Designing a minibinder against a cupin

The starting design is a 64-residue helical minibinder set against a cupin from Alphaproteobacteria. Its helices meet the target's loops and strands, and its C-terminal tail reaches side chains on the strands. All structures and effects on binding described here are computed, not measured.

Target sequence: MIRLLTGLPLLAFLSACATPAPAPQPAPAPAMVIISEEDVKVDEPPPHGRIGMSTAWRISDAVPVRAFEFRKRALHPGSAIGIHPIIHDEIYYVLSGEGVVHSGGEEQTLTAGMAAYLYTGAQVGIRQTGPEPLVLIIAYPPGG

Starting binder sequence: GEGGEEEEEEEEEQLEEFLAYMKYLIEEIEKDPDNIDLRVELAELYSLYKSGASPKKLVRYIYP

Modelled complex:
């Protein structure tokens, strides 16, 4: 008695589970998104090594669909973003303080009003120097 | 699409991004195996991943 229960909707079951409704249309973008950095402030170790402490304001995270990232980070005294290869071009702009940026085996001192443009594939890092936090605006294309 | 499904999809994407970055780092190390900075970075990524950190925390480690 081997009735292959082949009349079962096994294939239909798999098809039904694999056949989602059509994706909904994205909602129209609002006229603008206003973000206060105080709403997104977090204290956490810096990325790429957890060297010291930092304060991050992931400002652009508040924008659900976006064409670029815009973030602020204060590297506290003695902290750094460790050397790592980057997967997108990045800009580090100094709002205040002083630091040393590393890219591709070269180093440069950055102070307020200076920016480093960093190219995809470079090995990049930045360390805080001097007595005050190094406050950066960081911009890059969205991940993914 | 309830909020729970969107959060799970976002977490899956974040984990995929982190794992893709770790894979990229491994490839860079294979090209330059004596590079201490890259090896330290990989050790930190692996430690964070094995600690059970959430996908959100994982991507925060790799995105300044």
């Amino acid at each position: 008695m081997i009735r292959l229960l082949t009349g079962l909707p096994l294939l239909a079951f798999l098809s039904a589970c694999a056949t989602p409704a059509p994706a909904p249309q994205p909602a129209p973008a609002p006229a603008m998104v206003i973000i206060s950095e105080e709403d997104v402030k977090v204290d956490e170790p810096p990325p790429h090594g957890r060297i010291g402490m930092s304060t991050a304001w992931r400002i652009s995270d508040a924008v659900p669909v976006r064409a670029f990232e815009f973030r602020k980070r204060a590297l506290h005294p003695g902290s750094a973003i460790g050397i790592h290869p980057i997967i997108h071009d990045e800009i580090y702009y100094v709002l205040s303080g002083e630091g040393v940026v590393h890219s591709g085996g070269e180093e440069q001192t950055l102070t307020a009003g200076m920016a480093a443009y960093l190219y995809t594939g470079a090995q990049v890092g930045i360390r805080q120097t001097g007595p005050e936090p190094l406050v950066l605006i960081i911009a890059y294309p969205p991940g993914g | 699409g309830e909020g729970g499904e969107e959060e799970e999809e976002e977490e899956e994407e974040q984990l995929e991004e982190f794992l893709a970055y770790m894979k990229y780092l491994i490839e860079e190390i294979e090209k330059d195996p004596d590079n201490i900075d890259l090896r330290v970075e990989l050790a930190e990524l692996y430690s964070l991943y094995k600690s059970g950190a959430s996908p959100k925390k994982l991507v925060r480690y790799i995105y300044p």

The binder's helix 1 lies over target P85 and I87, helix 2 spans from target Q123 to R50, and helix 3 follows the target loop from H48 to R50.

1. Q: Binder E44, in helix 2, forms a salt bridge with target R50. How does predicted binding shift, if at all, with E to P at position 44?

A: It shifts sharply downward. Proline makes no steady contact, and although binder Y61 gains a hydrogen bond to target R50, those from binder Y21 to target P85 and binder N35 to target Q123 disappear. Proline probably distorts the helix.

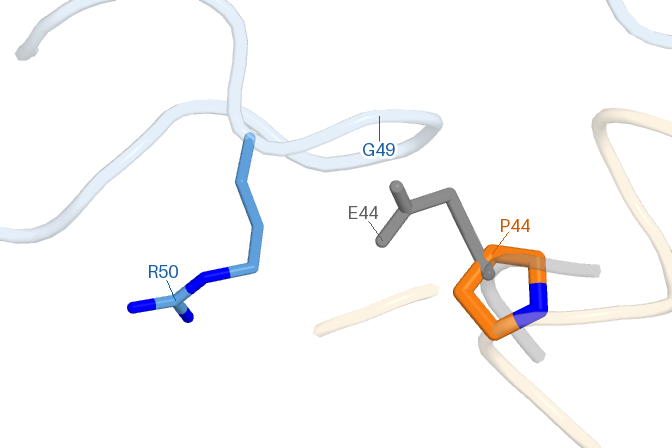
E to P at position 44 near target G49 and R50, with the old side chain gray, the new one orange and target residues blue. Each close-up shows one of several predicted models, with close polar atoms joined by dashes; the discussion ignores those that don't recur across predictions.

2. Q: Binder S47, in helix 2, has no steady contact, while Y61, in helix 3, lies along target H48, G49 and R50. Do S to D at position 47 and Y to L at position 61 leave the target bound more firmly?

A: No, far less firmly than the start, by prediction. The variant has no reliable placement on the target, so contacts cannot show which mutation is responsible.

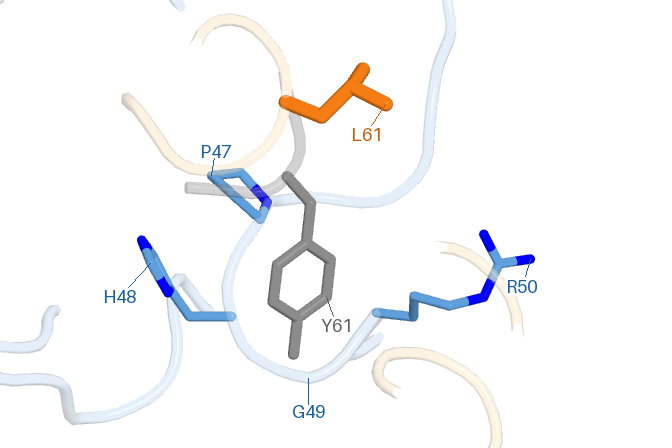
Y to L at position 61, with target P47, H48, G49 and R50.

3. Q: Binder N35, in a loop, hydrogen-bonds to target Q123, and binder Y61 to the backbone of target G49. Would N to T at position 35 with Y to F at position 61 make the design bind any differently?

A: Yes, predicted binding is much weaker, and no dependable bound arrangement emerges. Phenylalanine lacks tyrosine's hydroxyl and threonine has less reach than asparagine, so either could cost a hydrogen bond.

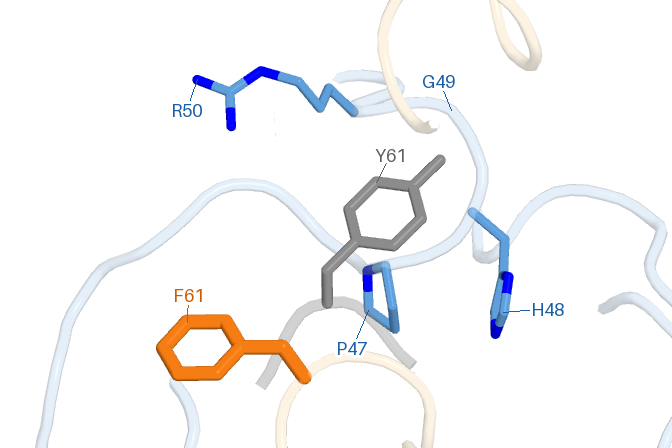
Y to F at position 61, with target P47, H48, G49 and R50.

4. Q: The binder's last residue, P64, rests against target I138 and Y140, its backbone hydrogen-bonding to target R71 and Y140. How does binding shift with P to H at position 64?

A: It falls steeply in the prediction, and the binder's position becomes uncertain. The compact proline ring may fit this site in a way the larger, polar histidine cannot.

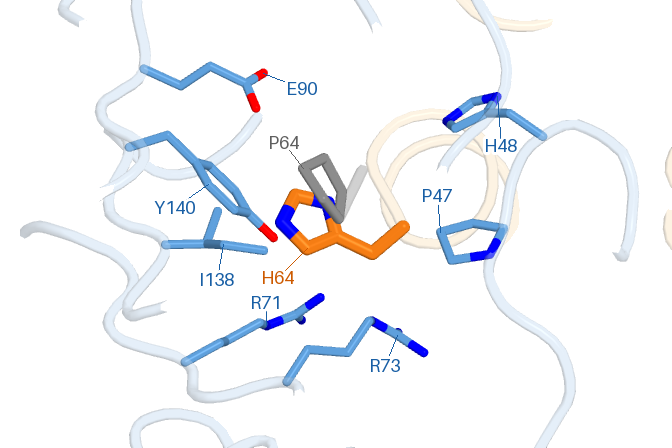
P to H at position 64, with target residues including R71, I138 and Y140.

5. Q: Does M in place of the glutamate that pairs with target R50, that is, E to M at position 44, hold the target more firmly than the start does?

A: Yes, more firmly as modelled, and this becomes the best design so far. Methionine lies against target G49 and R50. Its flexible, nonpolar chain probably covers the loop and the arginine's hydrocarbon stem well enough to outweigh the lost salt bridge.

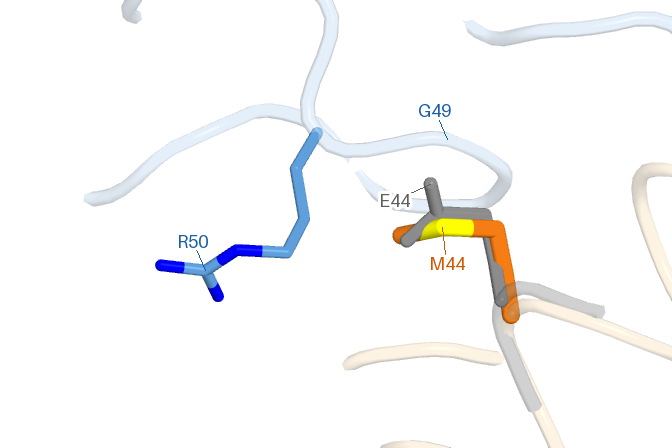
E to M at position 44, with target G49 and R50.

6. Q: Binder Y61 covers target H48 through R50 and hydrogen-bonds to that loop's backbone. Would Y to L at position 61, alone, bind differently from the best design so far?

A: Yes, it is predicted to bind far more weakly. Leucine keeps the backbone bond to target H48 and still touches R50, but loses the packing against H48 and all contact with G49. The tail's bond to target R71 through binder Y63 also goes. This loop seems to need tyrosine's broad ring, its hydroxyl, or both.

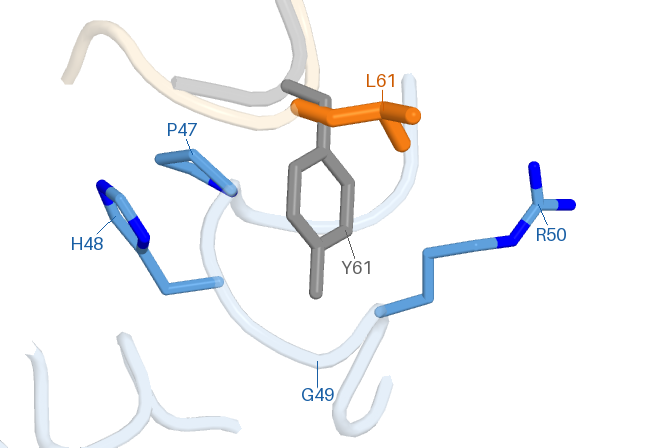
Y to L at position 61, beside target P47 through R50.

7. Q: Binder E28, in helix 1, touches target P85, while Y63, in the tail, touches target H88 and bonds through its backbone to R71. How does binding shift with E to F at position 28 and Y to N at position 63?

A: Predicted binding shifts upward, and both mutations are carried forward. F28 meets target P85 and G121, while N63 keeps the backbone bond and leaves target H88. Binder Y24 gains contact with target I86 and a hydrogen bond to G121. A nonpolar ring plausibly suits this patch, but the two mutations' contributions cannot be separated.

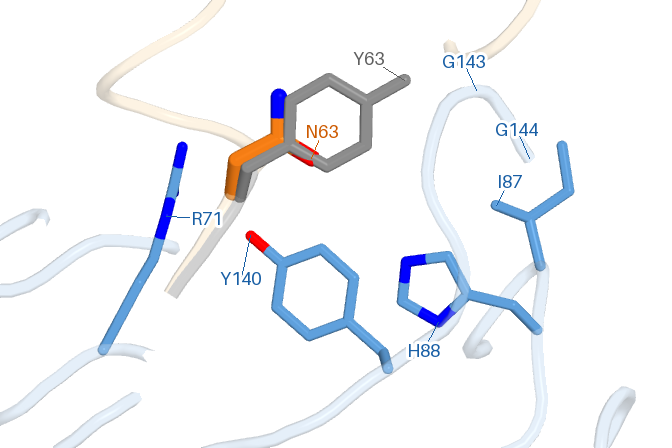
Y to N at position 63, with target residues including R71, I87 and H88.

8. Q: Binder I29, in helix 1, makes no lasting contact with the target. Does I to V at position 29 leave the target bound more firmly?

A: No, about as firmly in the prediction, so isoleucine stays. Valine is also off the interface, which probably explains why trimming a methyl group matters little.

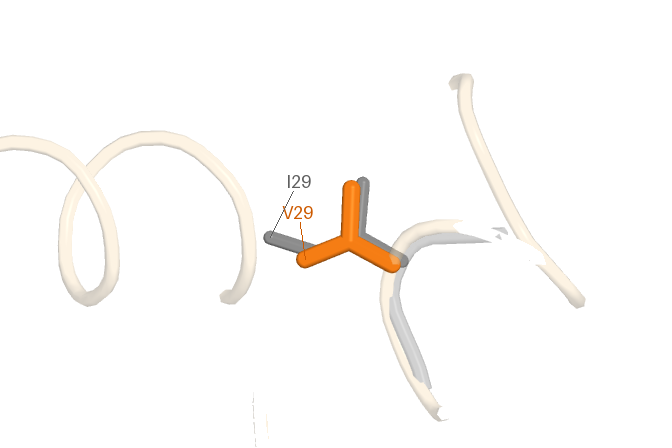
I to V at position 29, with no target residue close enough to draw.

9. Q: Binder E41, in helix 2, touches and hydrogen-bonds to target H48. Would E to D at position 41 make any difference to binding?

A: Essentially none is predicted, and glutamate stays. Aspartate keeps both interactions with target H48 while neighbouring contacts rearrange. Either length of acidic side chain appears able to partner the histidine.

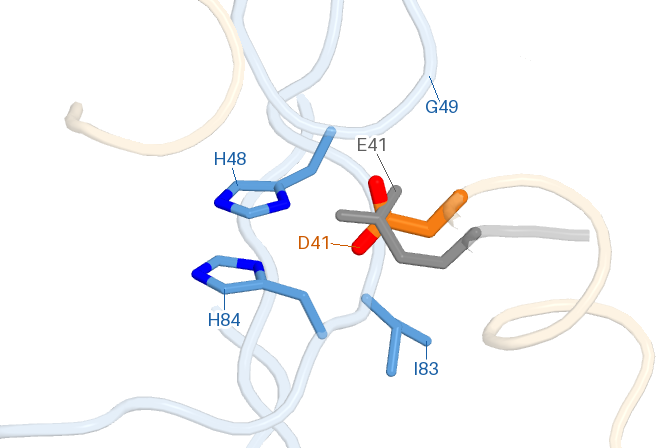
E to D at position 41, with target H48, G49, I83 and H84.

10. Q: Binder F28 sits against target P85 and G121. How does binding shift, if at all, with F to A at position 28?

A: Computed binding shifts downward. Alanine has no steady contact, and binder Y24 loses its hydrogen bond to target G121. A methyl group is probably too small to cover the patch that the ring reaches.

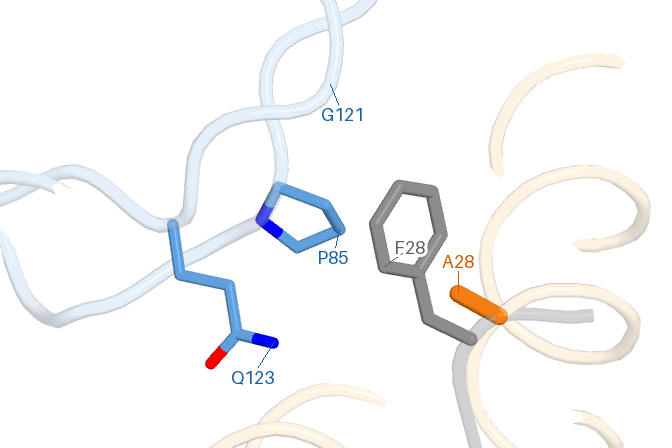
F to A at position 28, with target P85, G121 and Q123.

11. Q: Binder Y24, in helix 1, spans target P85, I86 and I87 and hydrogen-bonds to the backbone of I86 and G121. Does Y to H at position 24 hold the target more firmly?

A: No, less firmly, as modelled. Histidine touches only target I87 and makes neither hydrogen bond. It likely lacks both the reach and the nonpolar surface of tyrosine.

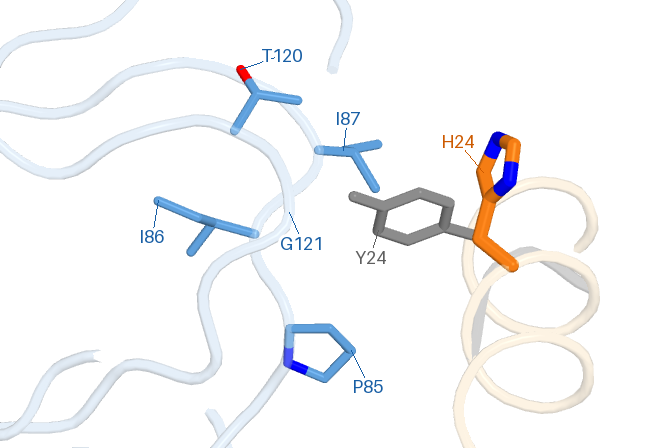
Y to H at position 24, with target P85, I86, I87, T120 and G121.

12. Q: Binder I26, in helix 1, has no regular partner on the target. Would I to K at position 26 change binding?

A: No, predicted binding is essentially unchanged, and the mutation is not kept. Lysine finds no partner either, so its charge is presumably accommodated by solvent.

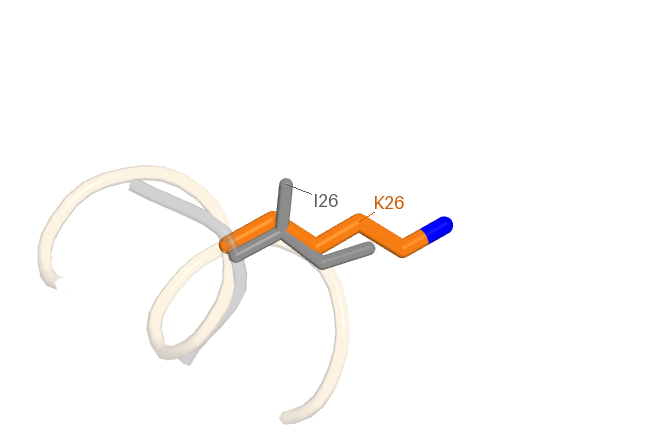
I to K at position 26, with no target residue near enough to show.

13. Q: Binder Y24 bonds to the backbone of target I86 and G121, and binder P64 engages target R71, I138 and Y140. How does binding shift with Y to W at position 24 and P to N at position 64?

A: It drops greatly in the prediction. Tryptophan still covers target P85 through I87, but without tyrosine's hydrogen bonds. Asparagine touches target I138 and bonds to R73 and E90, while the tail lets go of target R71 and Y140. The new bonds apparently fail to repay the losses, though either mutation could be the main cause.

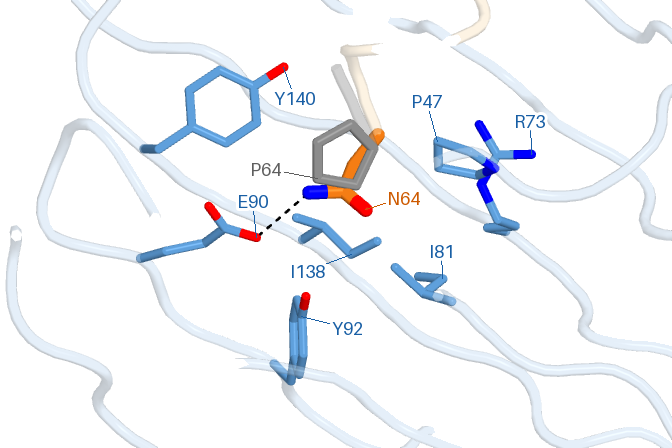
P to N at position 64, with target residues including R73, E90, I138 and Y140.

14. Q: The ring of binder Y61 lies along target H48, G49 and R50. Does Y to T at position 61 leave the target bound more firmly?

A: No, the modelled hold is far weaker. Threonine retains only the backbone bond to target H48, and binder M44 and N63 lose target R50 and R71, respectively. As with leucine, backbone pairing seems insufficient without a large side chain over the loop.

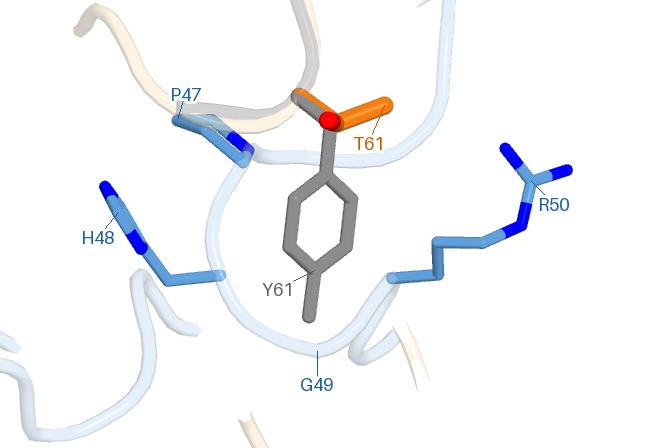
Y to T at position 61, with target P47, H48, G49 and R50.

15. Q: Binder L25, in helix 1, presses against target P85. Would L to S at position 25 make the design bind differently?

A: Yes, much more weakly by prediction. Serine only grazes target P85, and despite some new contacts elsewhere, hydrogen bonds to target P85, I86 and Q123 are lost. A small polar group probably gives the proline ring too little nonpolar surface, letting the helix shift.

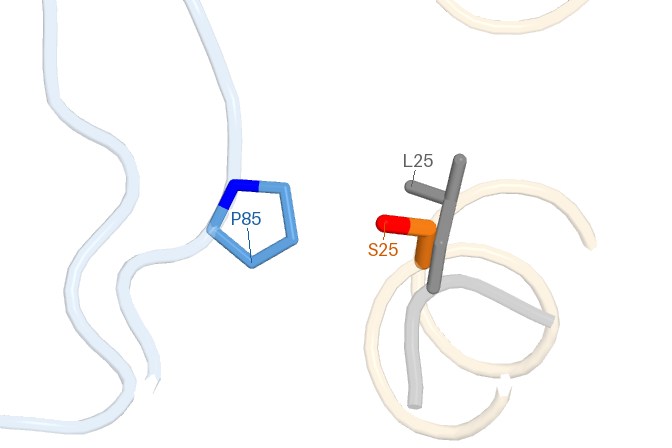
L to S at position 25, with target P85.

16. Q: Binder N35 hydrogen-bonds from its loop to target Q123. How does binding shift with N to D at position 35?

A: It shows no real shift in the prediction, so asparagine stays. Aspartate also bonds to target Q123, probably because it has a similar shape and can accept a hydrogen bond from the glutamine amide.

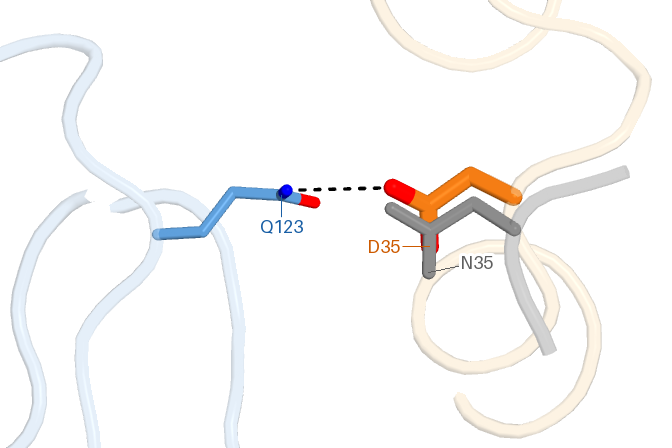
N to D at position 35, with target Q123.

17. Q: Binder R60, in helix 3, touches target R58, bringing like charges together. Does R to L at position 60 give a firmer hold?

A: No, the predicted hold is about the same, and arginine stays. Leucine keeps the contact without the charge, which suggests that the repulsion costs little.

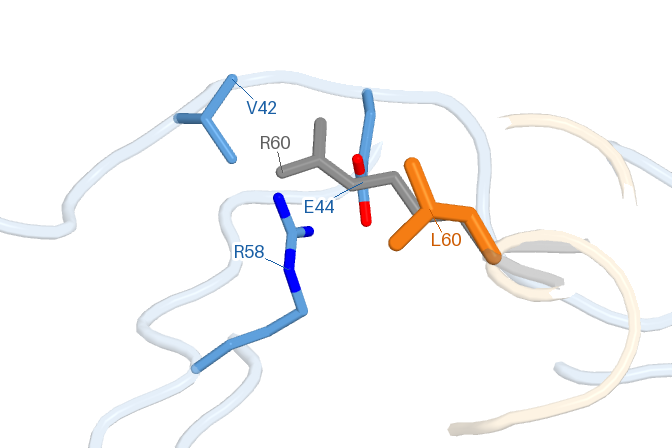
R to L at position 60, with target V42, E44 and R58.

18. Q: Binder L25 contacts the ring of target P85. Would L to V at position 25 bind any differently from the best design so far?

A: Yes, it is predicted to bind more strongly, and the mutation is carried forward. Valine keeps the contact with target P85, and binder E41 now touches target H84. Smaller than leucine yet nonpolar, unlike serine, valine may let the helices settle closer.

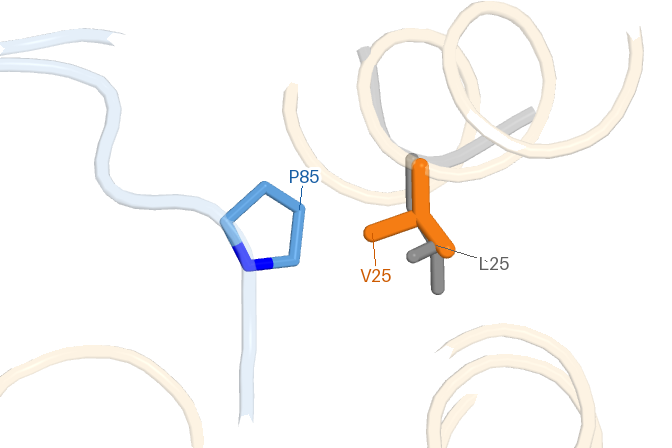
L to V at position 25, with target P85.

19. Q: Binder L48, in helix 2, has no persistent target contact. How does binding shift with L to M at position 48?

A: Computed binding stays about level, and leucine remains. Methionine does not engage the target either, so this nonpolar swap likely leaves the interface undisturbed.

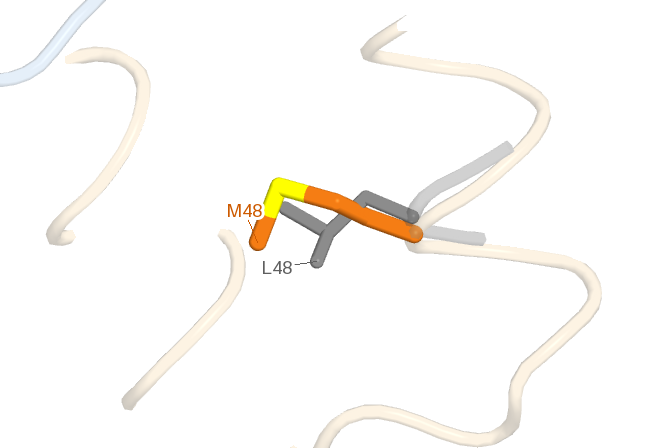
L to M at position 48, with no target residue close enough to draw.

The best design overall is variant 18, predicted to bind far better than the start, with a confidently modelled interface. It carries L to V at position 25, E to F at position 28, E to M at position 44 and Y to N at position 63.

Final binder sequence: GEGGEEEEEEEEEQLEEFLAYMKYVIEFIEKDPDNIDLRVELAMLYSLYKSGASPKKLVRYINP

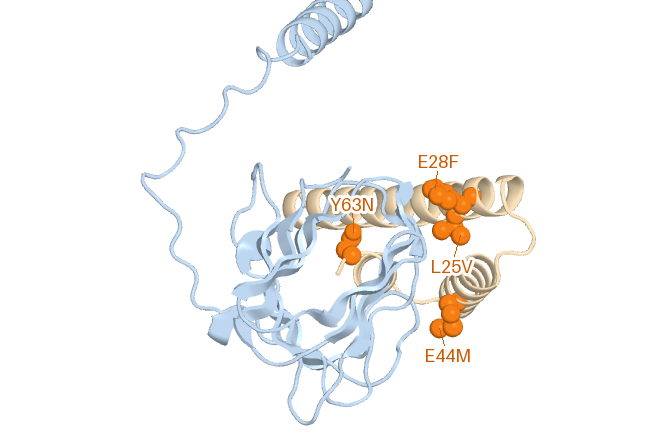
The final complex, with the target pale blue, the binder pale orange and side chains that differ from the start as orange spheres.

Around target P85, the predictions favor nonpolar cover combined with hydrogen bonds to the backbone. The binder supplies tyrosine at 24, a compact nonpolar valine at 25 and a phenylalanine ring at 28. Along target H48 to R50, they favor tyrosine at binder position 61 and methionine at 44, with either acidic residue at 41. At target R71, I138 and Y140, they favor a tail that ends in proline and keeps its backbone hydrogen bonds.

The changes to avoid, by these predictions, are proline at binder position 44, serine at 25, alanine at 28, histidine at 24 or 64, and smaller, nonaromatic side chains at 61. Asparagine and aspartate serve about equally at 35, and little is expected from removing the charge at 60 or from the swaps tried off the interface at 26, 29 and 48.